Reshaping a nanobody against an anti-sigma factor antagonist

The target was an anti-sigma factor antagonist from Bacteroidota, or possibly one domain of it. Its binding site combined helical surface with neighboring loops, and the binder was a nanobody of 112 residues.

Target sequence: MALVIKIKEVNNVVLIALNGNLDTNTAPDAETEINNLLDKGTKKIIINLENTKYVSSAGLRIFLATAKKMTAASGAVKLCCANDVVQEILDISGFSSILDVKPTEKEALEDI

Starting nanobody: EVQLVESGGGLVQAGGSLRLSCVASGIVEPAGLTAWYRQPPGNERDWVATINWSKAYLADSVKGRFTVSRDNAKNTLYLQMNSLEPEDTATYYCWDHDEPIWGQGTLVTVSS

Backbone model:
């Protein structure tokens, strides 16, 4: 049930790690943190899913909303490091074709 | 207590049609991610179709023959299967991503 959100900045890129389950109970916390970053004018966000065990529909909607907001602000958001479960969710939902998903944090950093 | 109950399976001749239903009881998120999978005899469970929000995604093997839809007021997911082939013989399962939970399955047998 718990979600631990860790945020750090590397070369003007904000990295957000979502550790645990991103579900109906925890999605509001992630949304709040992401919106705070957007309110501060953050232009480059990488969402690191390395320790994300599961993503619900509520979590997927946050990823989509973030991507739309970042595009509208001429910024960018990428996802990275999804495990097999989360990657399948992204694939079967059609989100892997509309979101920028990278296998590693290094690859996400290289072209953001 | 969310339960998924599939129905509509049966024996049908090749070229025929069936409509499968999956009724969800309990609390369900509107427009959440739900899917159909199938397990052919002696094989692993394969993805067939997904619906999220209002967009549908279908596996290449069933595109043009199957459609997926959802009636949120009835908490019911549908799979319309047309131009059925013997290779479509399988137990069809619905899956609700947000719980997550599988239904018990409904058997579809397509005779030549």
């Amino acid at each position: 049930m718990a979600l631990v959100i860790k945020i750090k900045e590397v070369n003007n890129v904000v990295l957000i790690a979502l550790n645990g389950n991103l579900d109906t109970n925890t999605a509001p916390d992630a949304e709040t943190e992401i919106n705070n970053l957007l309110d501060k004018g953050t232009k480059k966000i990488i969402i690191n899913l390395e320790n994300t065990k599961y993503v619900s529909s509520a979590g997927l909607r946050i990823f989509l909303a973030t991507a739309k907001k970042m595009t509208a602000a001429s910024g960018a958001v990428k996802l990275c490091c999804a495990n097999d479960v989360v990657q399948e969710i992204l694939d079967i939902s059609g989100f892997s074709s509309i979101l920028d998903v990278k296998p590693t944090e290094k690859e996400a950093l290289e072209d953001i | 207590e969310v339960q998924l109950v599939e129905s509509g399976g049966g024996l049908v001749q090749a070229g025929g049609s069936l409509r499968l239903s999956c009724v969800a009881s309990g609390i369900v998120e509107p427009a959440g991610l739900t899917a159909w999978y199938r397990q052919p005899p002696g094989n692993e469970r394969d993805w067939v179709a997904t619906i999220n929000w209002s967009k549908a995604y279908l596996a290449d093997s069933v595109k043009g023959r199957f459609t997926v839809s959802r009636d949120n007021a009835k908490n019911t997911l549908y799979l319309q299967m047309n131009s059925l082939e013997p290779e479509d013989t399988a137990t069809y399962y619905c899956w609700d991503h947000d719980e997550p939970i599988w239904g018990q399955g409904t058997l579809v047998t397509v005779s030549s």

Residues are numbered sequentially along each chain, not by an antibody convention. On the target, the helices supplied Ser57, Leu60, Arg61, Leu64, Glu88, Ile89, Ile92, Ser93 and Phe95, and the loops supplied Tyr54, Val55, Ser56 and Gly94. The nanobody met this site with its three variable loops, CDR1 to CDR3, and part of its framework. Each variant was made from, and compared with, the best design so far, and all swaps were in the nanobody. Every structure and every gain, loss or tie described here is a computed estimate, not a measurement.

The first variant, Asn52Ile in CDR2, made the modelled interaction much stronger. Asn52 had hydrogen-bonded to the backbone of target Ser93, whereas isoleucine only grazed target Ser57, Leu60 and Ser93. Nearby, binder Trp53 gained packing on target Leu64, and binder Tyr57 took up a hydrogen bond to the Ser93 backbone. Binder Glu29 lost its salt bridge to target Arg61, and binder Leu33 its packing on Ser93. A nonpolar side chain may have suited these partly hydrophobic surroundings, though its own light contacts hardly explained so large a gain. The swap was kept.

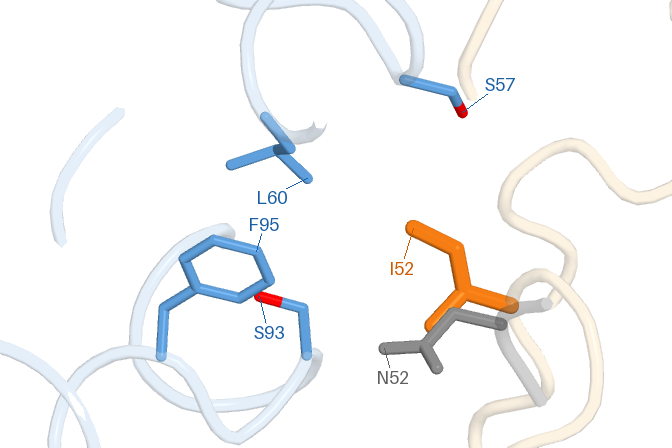
Asn52Ile beside target Ser57, Leu60, Ser93 and Phe95, with the old side chain gray, the new one orange and target residues blue. Only one of the repeated predictions is pictured each time, with dashes for its possible hydrogen bonds; the text goes by what most predictions agree on, which may be fewer bonds.

Thr34Leu + Tyr57Leu was predicted to boost binding. Position 34, in CDR1, made no lasting contact with the target as either residue. In CDR2, leucine gave up the tyrosine's hydrogen bond and its contact with target Gly94 but still lay against target Ser93. Binder Leu33 regained its packing on Ser93, while Trp53 lost target Leu64. The tyrosine's hydrogen bond thus seemed dispensable, although neither swap could be credited alone. Both were carried forward.

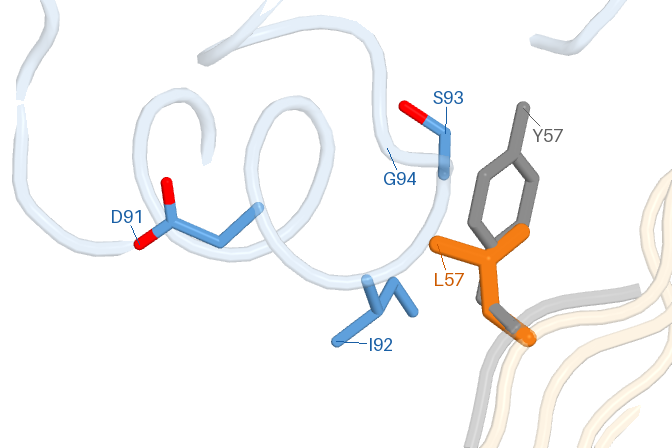
Tyr57Leu with target Asp91, Ile92, Ser93 and Gly94.

With Trp53Tyr + Asp98Ala, the modelled interaction became far weaker, and the nanobody could no longer be placed reliably. Trp53 in CDR2 had rested against target Arg61 and Phe95, and Asp98 in CDR3 had hydrogen-bonded to the side chain and backbone of target Ser57. Tyrosine offers a smaller ring and alanine has no polar side chain, so either change could have been responsible.

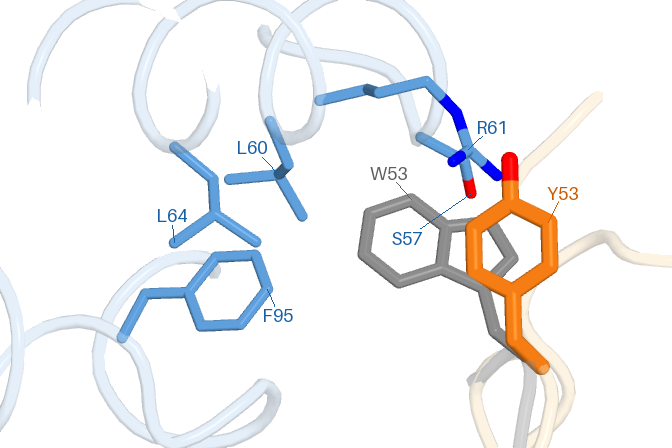
Trp53Tyr laid onto the earlier design's pose, with target Leu60, Arg61, Leu64 and Phe95.

Pro100Asn in CDR3 sharply diminished predicted binding and was not kept. Both the proline and the asparagine merely brushed target Tyr54, so the contacts did not explain the loss. Proline restricts the backbone, and its removal may have mattered to the loop as it was then composed.

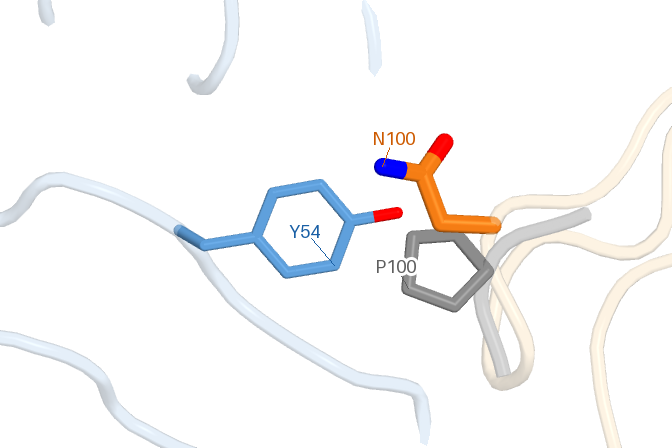
Pro100Asn next to target Tyr54.

Leu33Arg + His97Val also weakened the modelled interaction greatly, leaving no dependable arrangement of the complex. Leu33 in CDR1 had packed against target Ile92 and Ser93, with its backbone hydrogen-bonded to target Ser57. His97 in CDR3 had lain against target Tyr54, Ser56 and Ile89, making hydrogen bonds to Tyr54 and the Val55 backbone. A long, charged arginine may have been unwelcome beside Ile92, or valine too short to replace histidine.

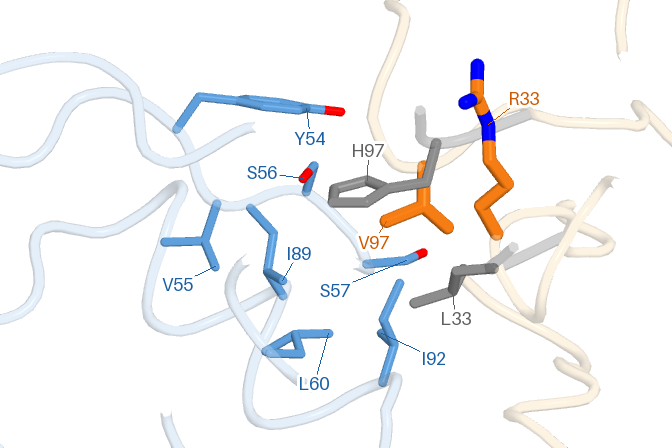
His97Val and Leu33Arg laid onto the earlier design's pose, with target Tyr54, Ser56, Ser57, Ile89 and Ile92.

Thr50Tyr in CDR2 was predicted to diminish binding severely, and its placement on the target was uncertain. Threonine had both packed on target Ile92 and hydrogen-bonded to its backbone. Tyrosine also has a hydroxyl, but carries it at the far end of a bulky ring, which probably could not fit the same close approach.

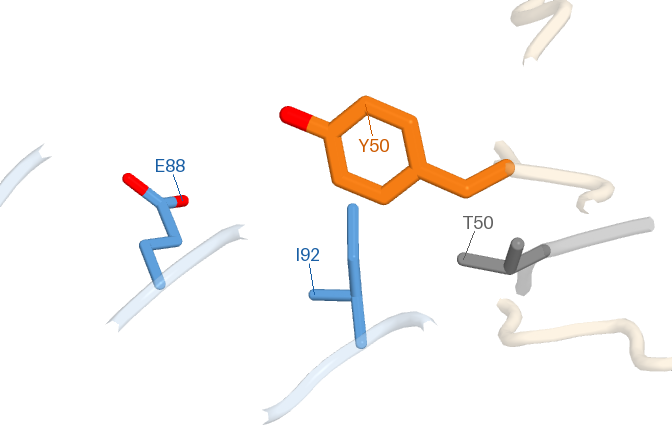
Thr50Tyr with target Glu88 and Ile92.

The modelled interaction grew stronger with His97Leu + Glu99Tyr, both in CDR3. Leu97 lost the histidine's side-chain hydrogen bonds but kept the bond from its own backbone to target Tyr54. It packed on target Tyr54, Ser56 and Ile89 as before, and now on Ser57 too. Position 99 had no persistent target contact before or after. Elsewhere, binder Ile52 settled against target Ser93 and binder Trp95 against target Ile92, while the Leu33 backbone lost its bond to Ser57. Added packing appeared to outweigh the lost hydrogen bonds, and this variant became the best design so far.

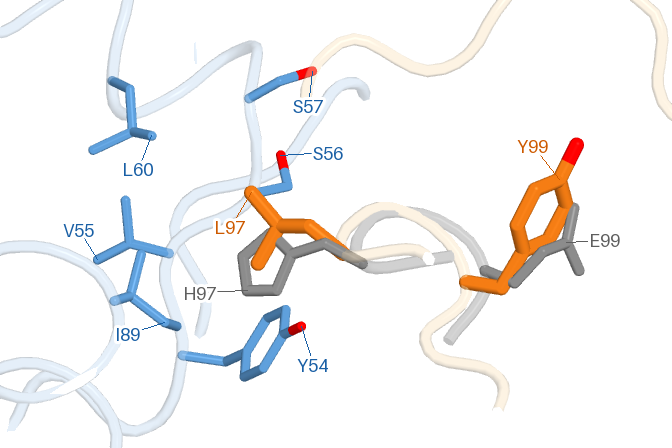
His97Leu and Glu99Tyr, with target Tyr54, Val55, Ser56, Ser57, Leu60 and Ile89.

Trp53Asp + Asp98Asn brought a large fall in predicted binding, with no trustworthy model of the complex. Trp53 had covered target Leu60, Arg61 and Phe95. An aspartate might in principle pair with the arginine, but it offers little to the two hydrophobic residues. Asn98 meanwhile removed the charge from the group that had bonded to target Ser57, and the two effects could not be separated.

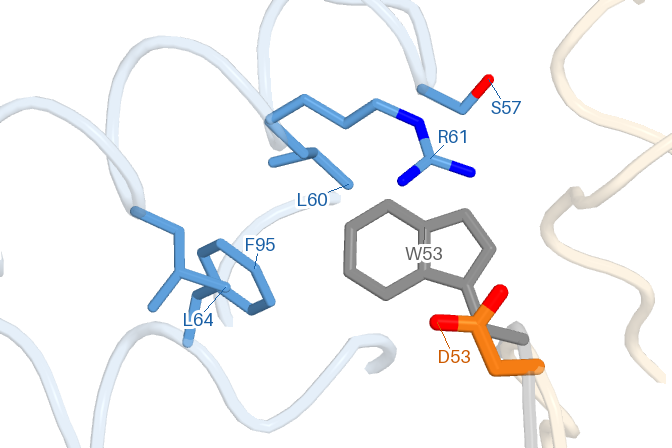
Trp53Asp laid onto the earlier design's pose, with target Leu60, Arg61, Leu64 and Phe95.

Trp53Gly alone made the modelled interaction much weaker, and again the nanobody found no reliable position. Glycine left nothing to cover target Leu60, Arg61 and Phe95, and may also have loosened CDR2. This single swap showed that a change at position 53 could do such damage without any change at 98.

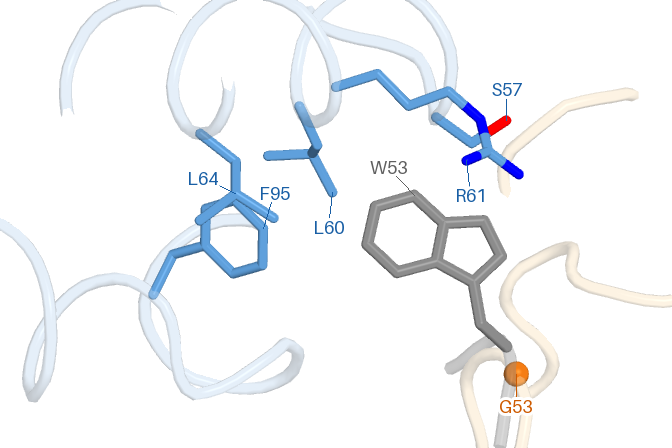
Trp53Gly laid onto the earlier design's pose, with target Leu60, Arg61, Leu64 and Phe95.

For Gly32Arg in CDR1, predicted binding dropped steeply. Arginine, like glycine, made only glancing contact with target Ser57, but the nanobody shifted on the target and its Ile52 lost packing on target Ser93. The large side chain seemed to disturb the fit without adding a useful contact.

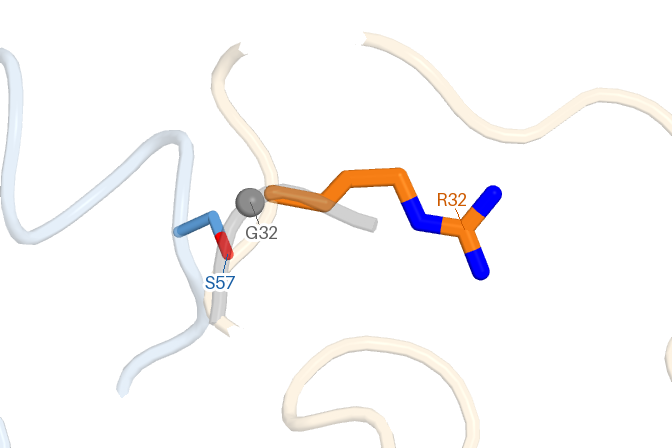
Gly32Arg near target Ser57.

Leu97His, which restored the original residue while retaining Tyr99, weakened the modelled interaction. Histidine recovered its hydrogen bonds to target Tyr54 and the Val55 backbone but did not pack on target Ser57. Binder Ile52 also lost its packing on target Ser93, and binder Pro100 its packing on Tyr54. This isolated leucine as the better residue here, perhaps because burying polar groups costs contacts with water that new hydrogen bonds only partly repay. Leu97 stayed.

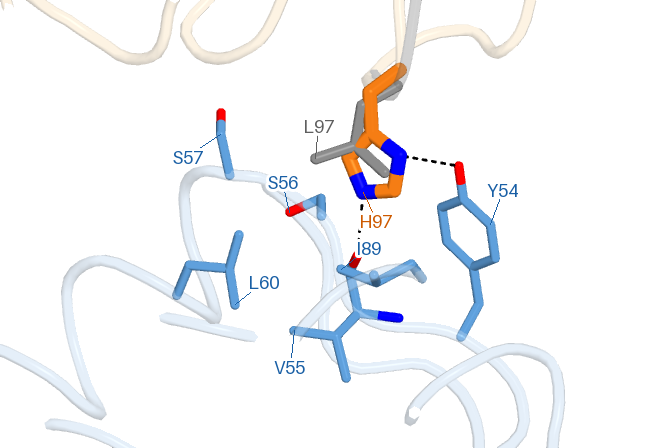
Leu97His with target Tyr54, Val55, Ser56, Ser57 and Ile89.

Leu57Ile + Leu97Met was predicted to diminish binding. Binder Ile57 packed on target Ser93 just as leucine had. Met97 kept the backbone hydrogen bond and reached target Leu60, but no longer packed on target Tyr54. That exchange may have been a poor one, although the isoleucine could also have contributed. Both leucines remained.

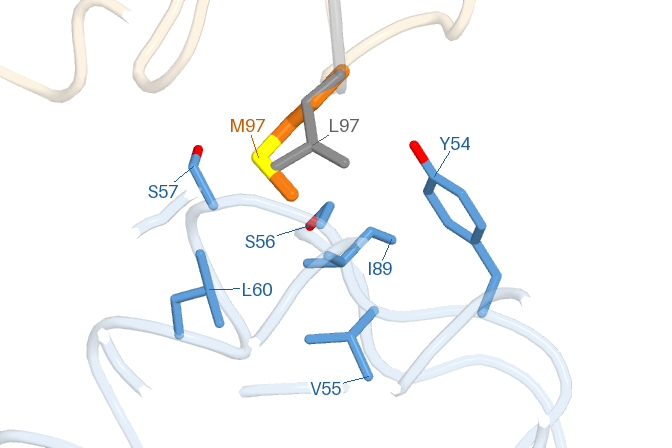
Leu97Met with target Tyr54, Ser56, Ser57, Leu60 and Ile89.

Ala35Phe in CDR1 left the modelled interaction far weaker and the binding geometry unresolved. Alanine had only just reached target Ile92. Its light contact evidently did not signal room for a phenyl ring, which probably crowded Ile92 or neighboring binder residues.

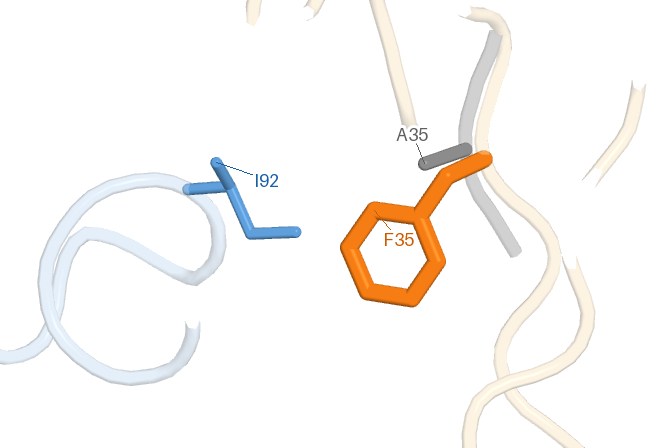
Ala35Phe laid onto the earlier design's pose, with target Ile92.

Leu33Ile greatly diminished predicted binding, and no convincing complex emerged. Leucine had packed against target Ser93. Isoleucine has the same size and similar hydrophobicity but branches closer to the backbone, so the loss suggested that exact shape mattered at this point in CDR1.

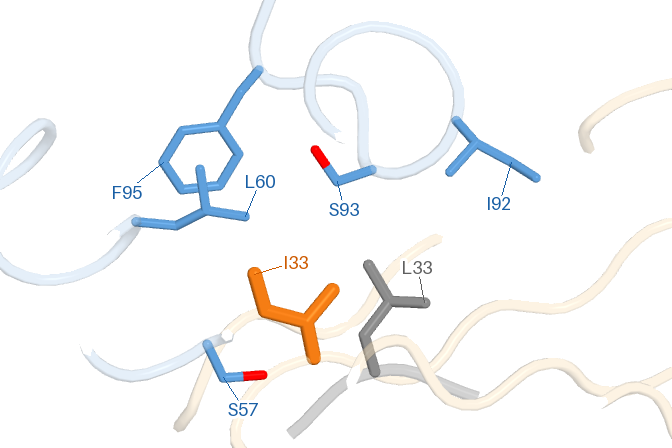
Leu33Ile with target Ser57, Leu60, Ile92, Ser93 and Phe95.

Under Gly32Leu + Trp95His, the modelled interaction again became much weaker, with the nanobody's position in doubt. Gly32 had lightly touched target Ser57, and binder Trp95 in CDR3 had packed on target Ile92. Leucine added bulk where arginine had already fared badly, and histidine offered Ile92 a smaller, more polar ring. Either could account for the result.

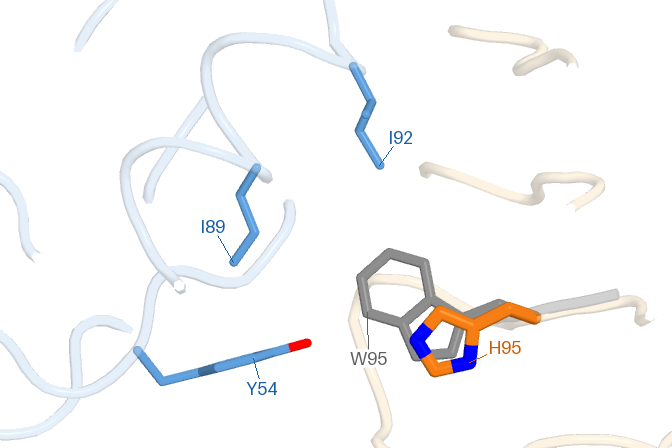
Trp95His laid onto the earlier design's pose, with target Tyr54, Ile89 and Ile92.

Trp53Tyr + Leu97Val caused a large decline in predicted binding and gave no credible docking arrangement. Both swaps shrank side chains that had packed broadly, Trp53 against target Leu60, Arg61 and Phe95, and Leu97 against target Tyr54, Ser56, Ser57 and Ile89. Each had appeared in an earlier losing pair, but neither had been tested alone.

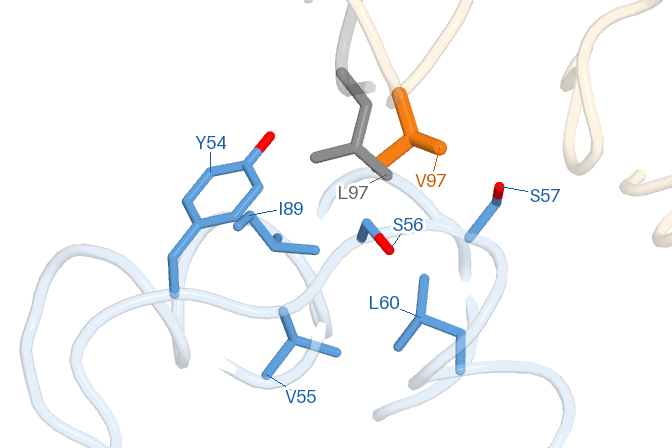
Leu97Val with target Tyr54, Ser56, Ser57, Leu60 and Ile89.

Pro100Asn, now made in the design carrying Leu97 and Tyr99, was predicted to boost binding and was kept. Asparagine packed on target Tyr54, as proline did in this background. Binder Trp95 gained packing on Tyr54, and framework Tyr37 gained packing on target Ile92. The same swap had been very harmful beside His97 and Glu99, so its effect depended on its neighbors. Perhaps releasing the proline's constraint helped only once the loop was seated differently.

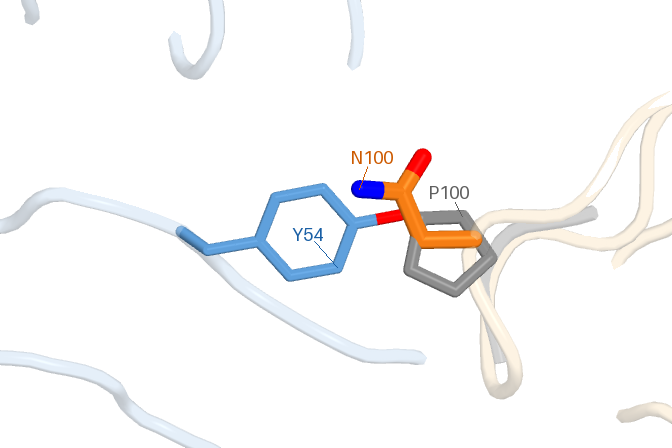
Pro100Asn alongside target Tyr54.

This variant was the best overall, carrying Thr34Leu + Asn52Ile + Tyr57Leu + His97Leu + Glu99Tyr + Pro100Asn. Its interface was modelled with confidence, and its predicted binding was far stronger than that of the starting nanobody.

Final nanobody: EVQLVESGGGLVQAGGSLRLSCVASGIVEPAGLLAWYRQPPGNERDWVATIIWSKALLADSVKGRFTVSRDNAKNTLYLQMNSLEPEDTATYYCWDLDYNIWGQGTLVTVSS

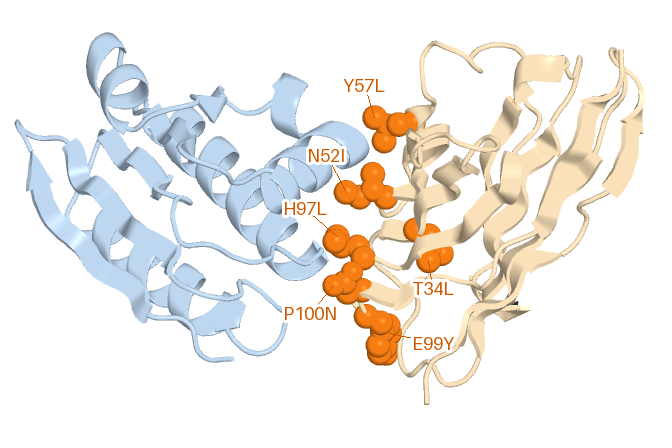
The whole final complex, with the target pale blue, the binder pale orange and the side chains that differ from the start as orange spheres.

The predictions favored a binder that enclosed target Ile92 and Ser93 in closely fitted, mostly nonpolar side chains. Binder Tyr37, Trp47, Thr50 and Trp95 surrounded Ile92, while Leu33, Ile52 and Leu57 lay against Ser93. Tryptophan at binder position 53 covered target Arg61 and Phe95, and leucine at 97 was preferred over histidine against target Tyr54, Ser56, Ser57 and Ile89. Hydrogen bonds persisted from binder Tyr37 to target Glu88, Thr50 to the Ile92 backbone, the Leu97 backbone to Tyr54, and Asp98 to Ser57, although none was tested in isolation.

The predictions disfavored bulk at binder positions 32, 35 and 50, replacement of Leu33 even by its isomer, and every variant that shrank Trp53. Asparagine at 100 was favored only in the loop carrying Leu97 and Tyr99. Across this site, well-fitted packing generally counted for more in the models than additional hydrogen bonds.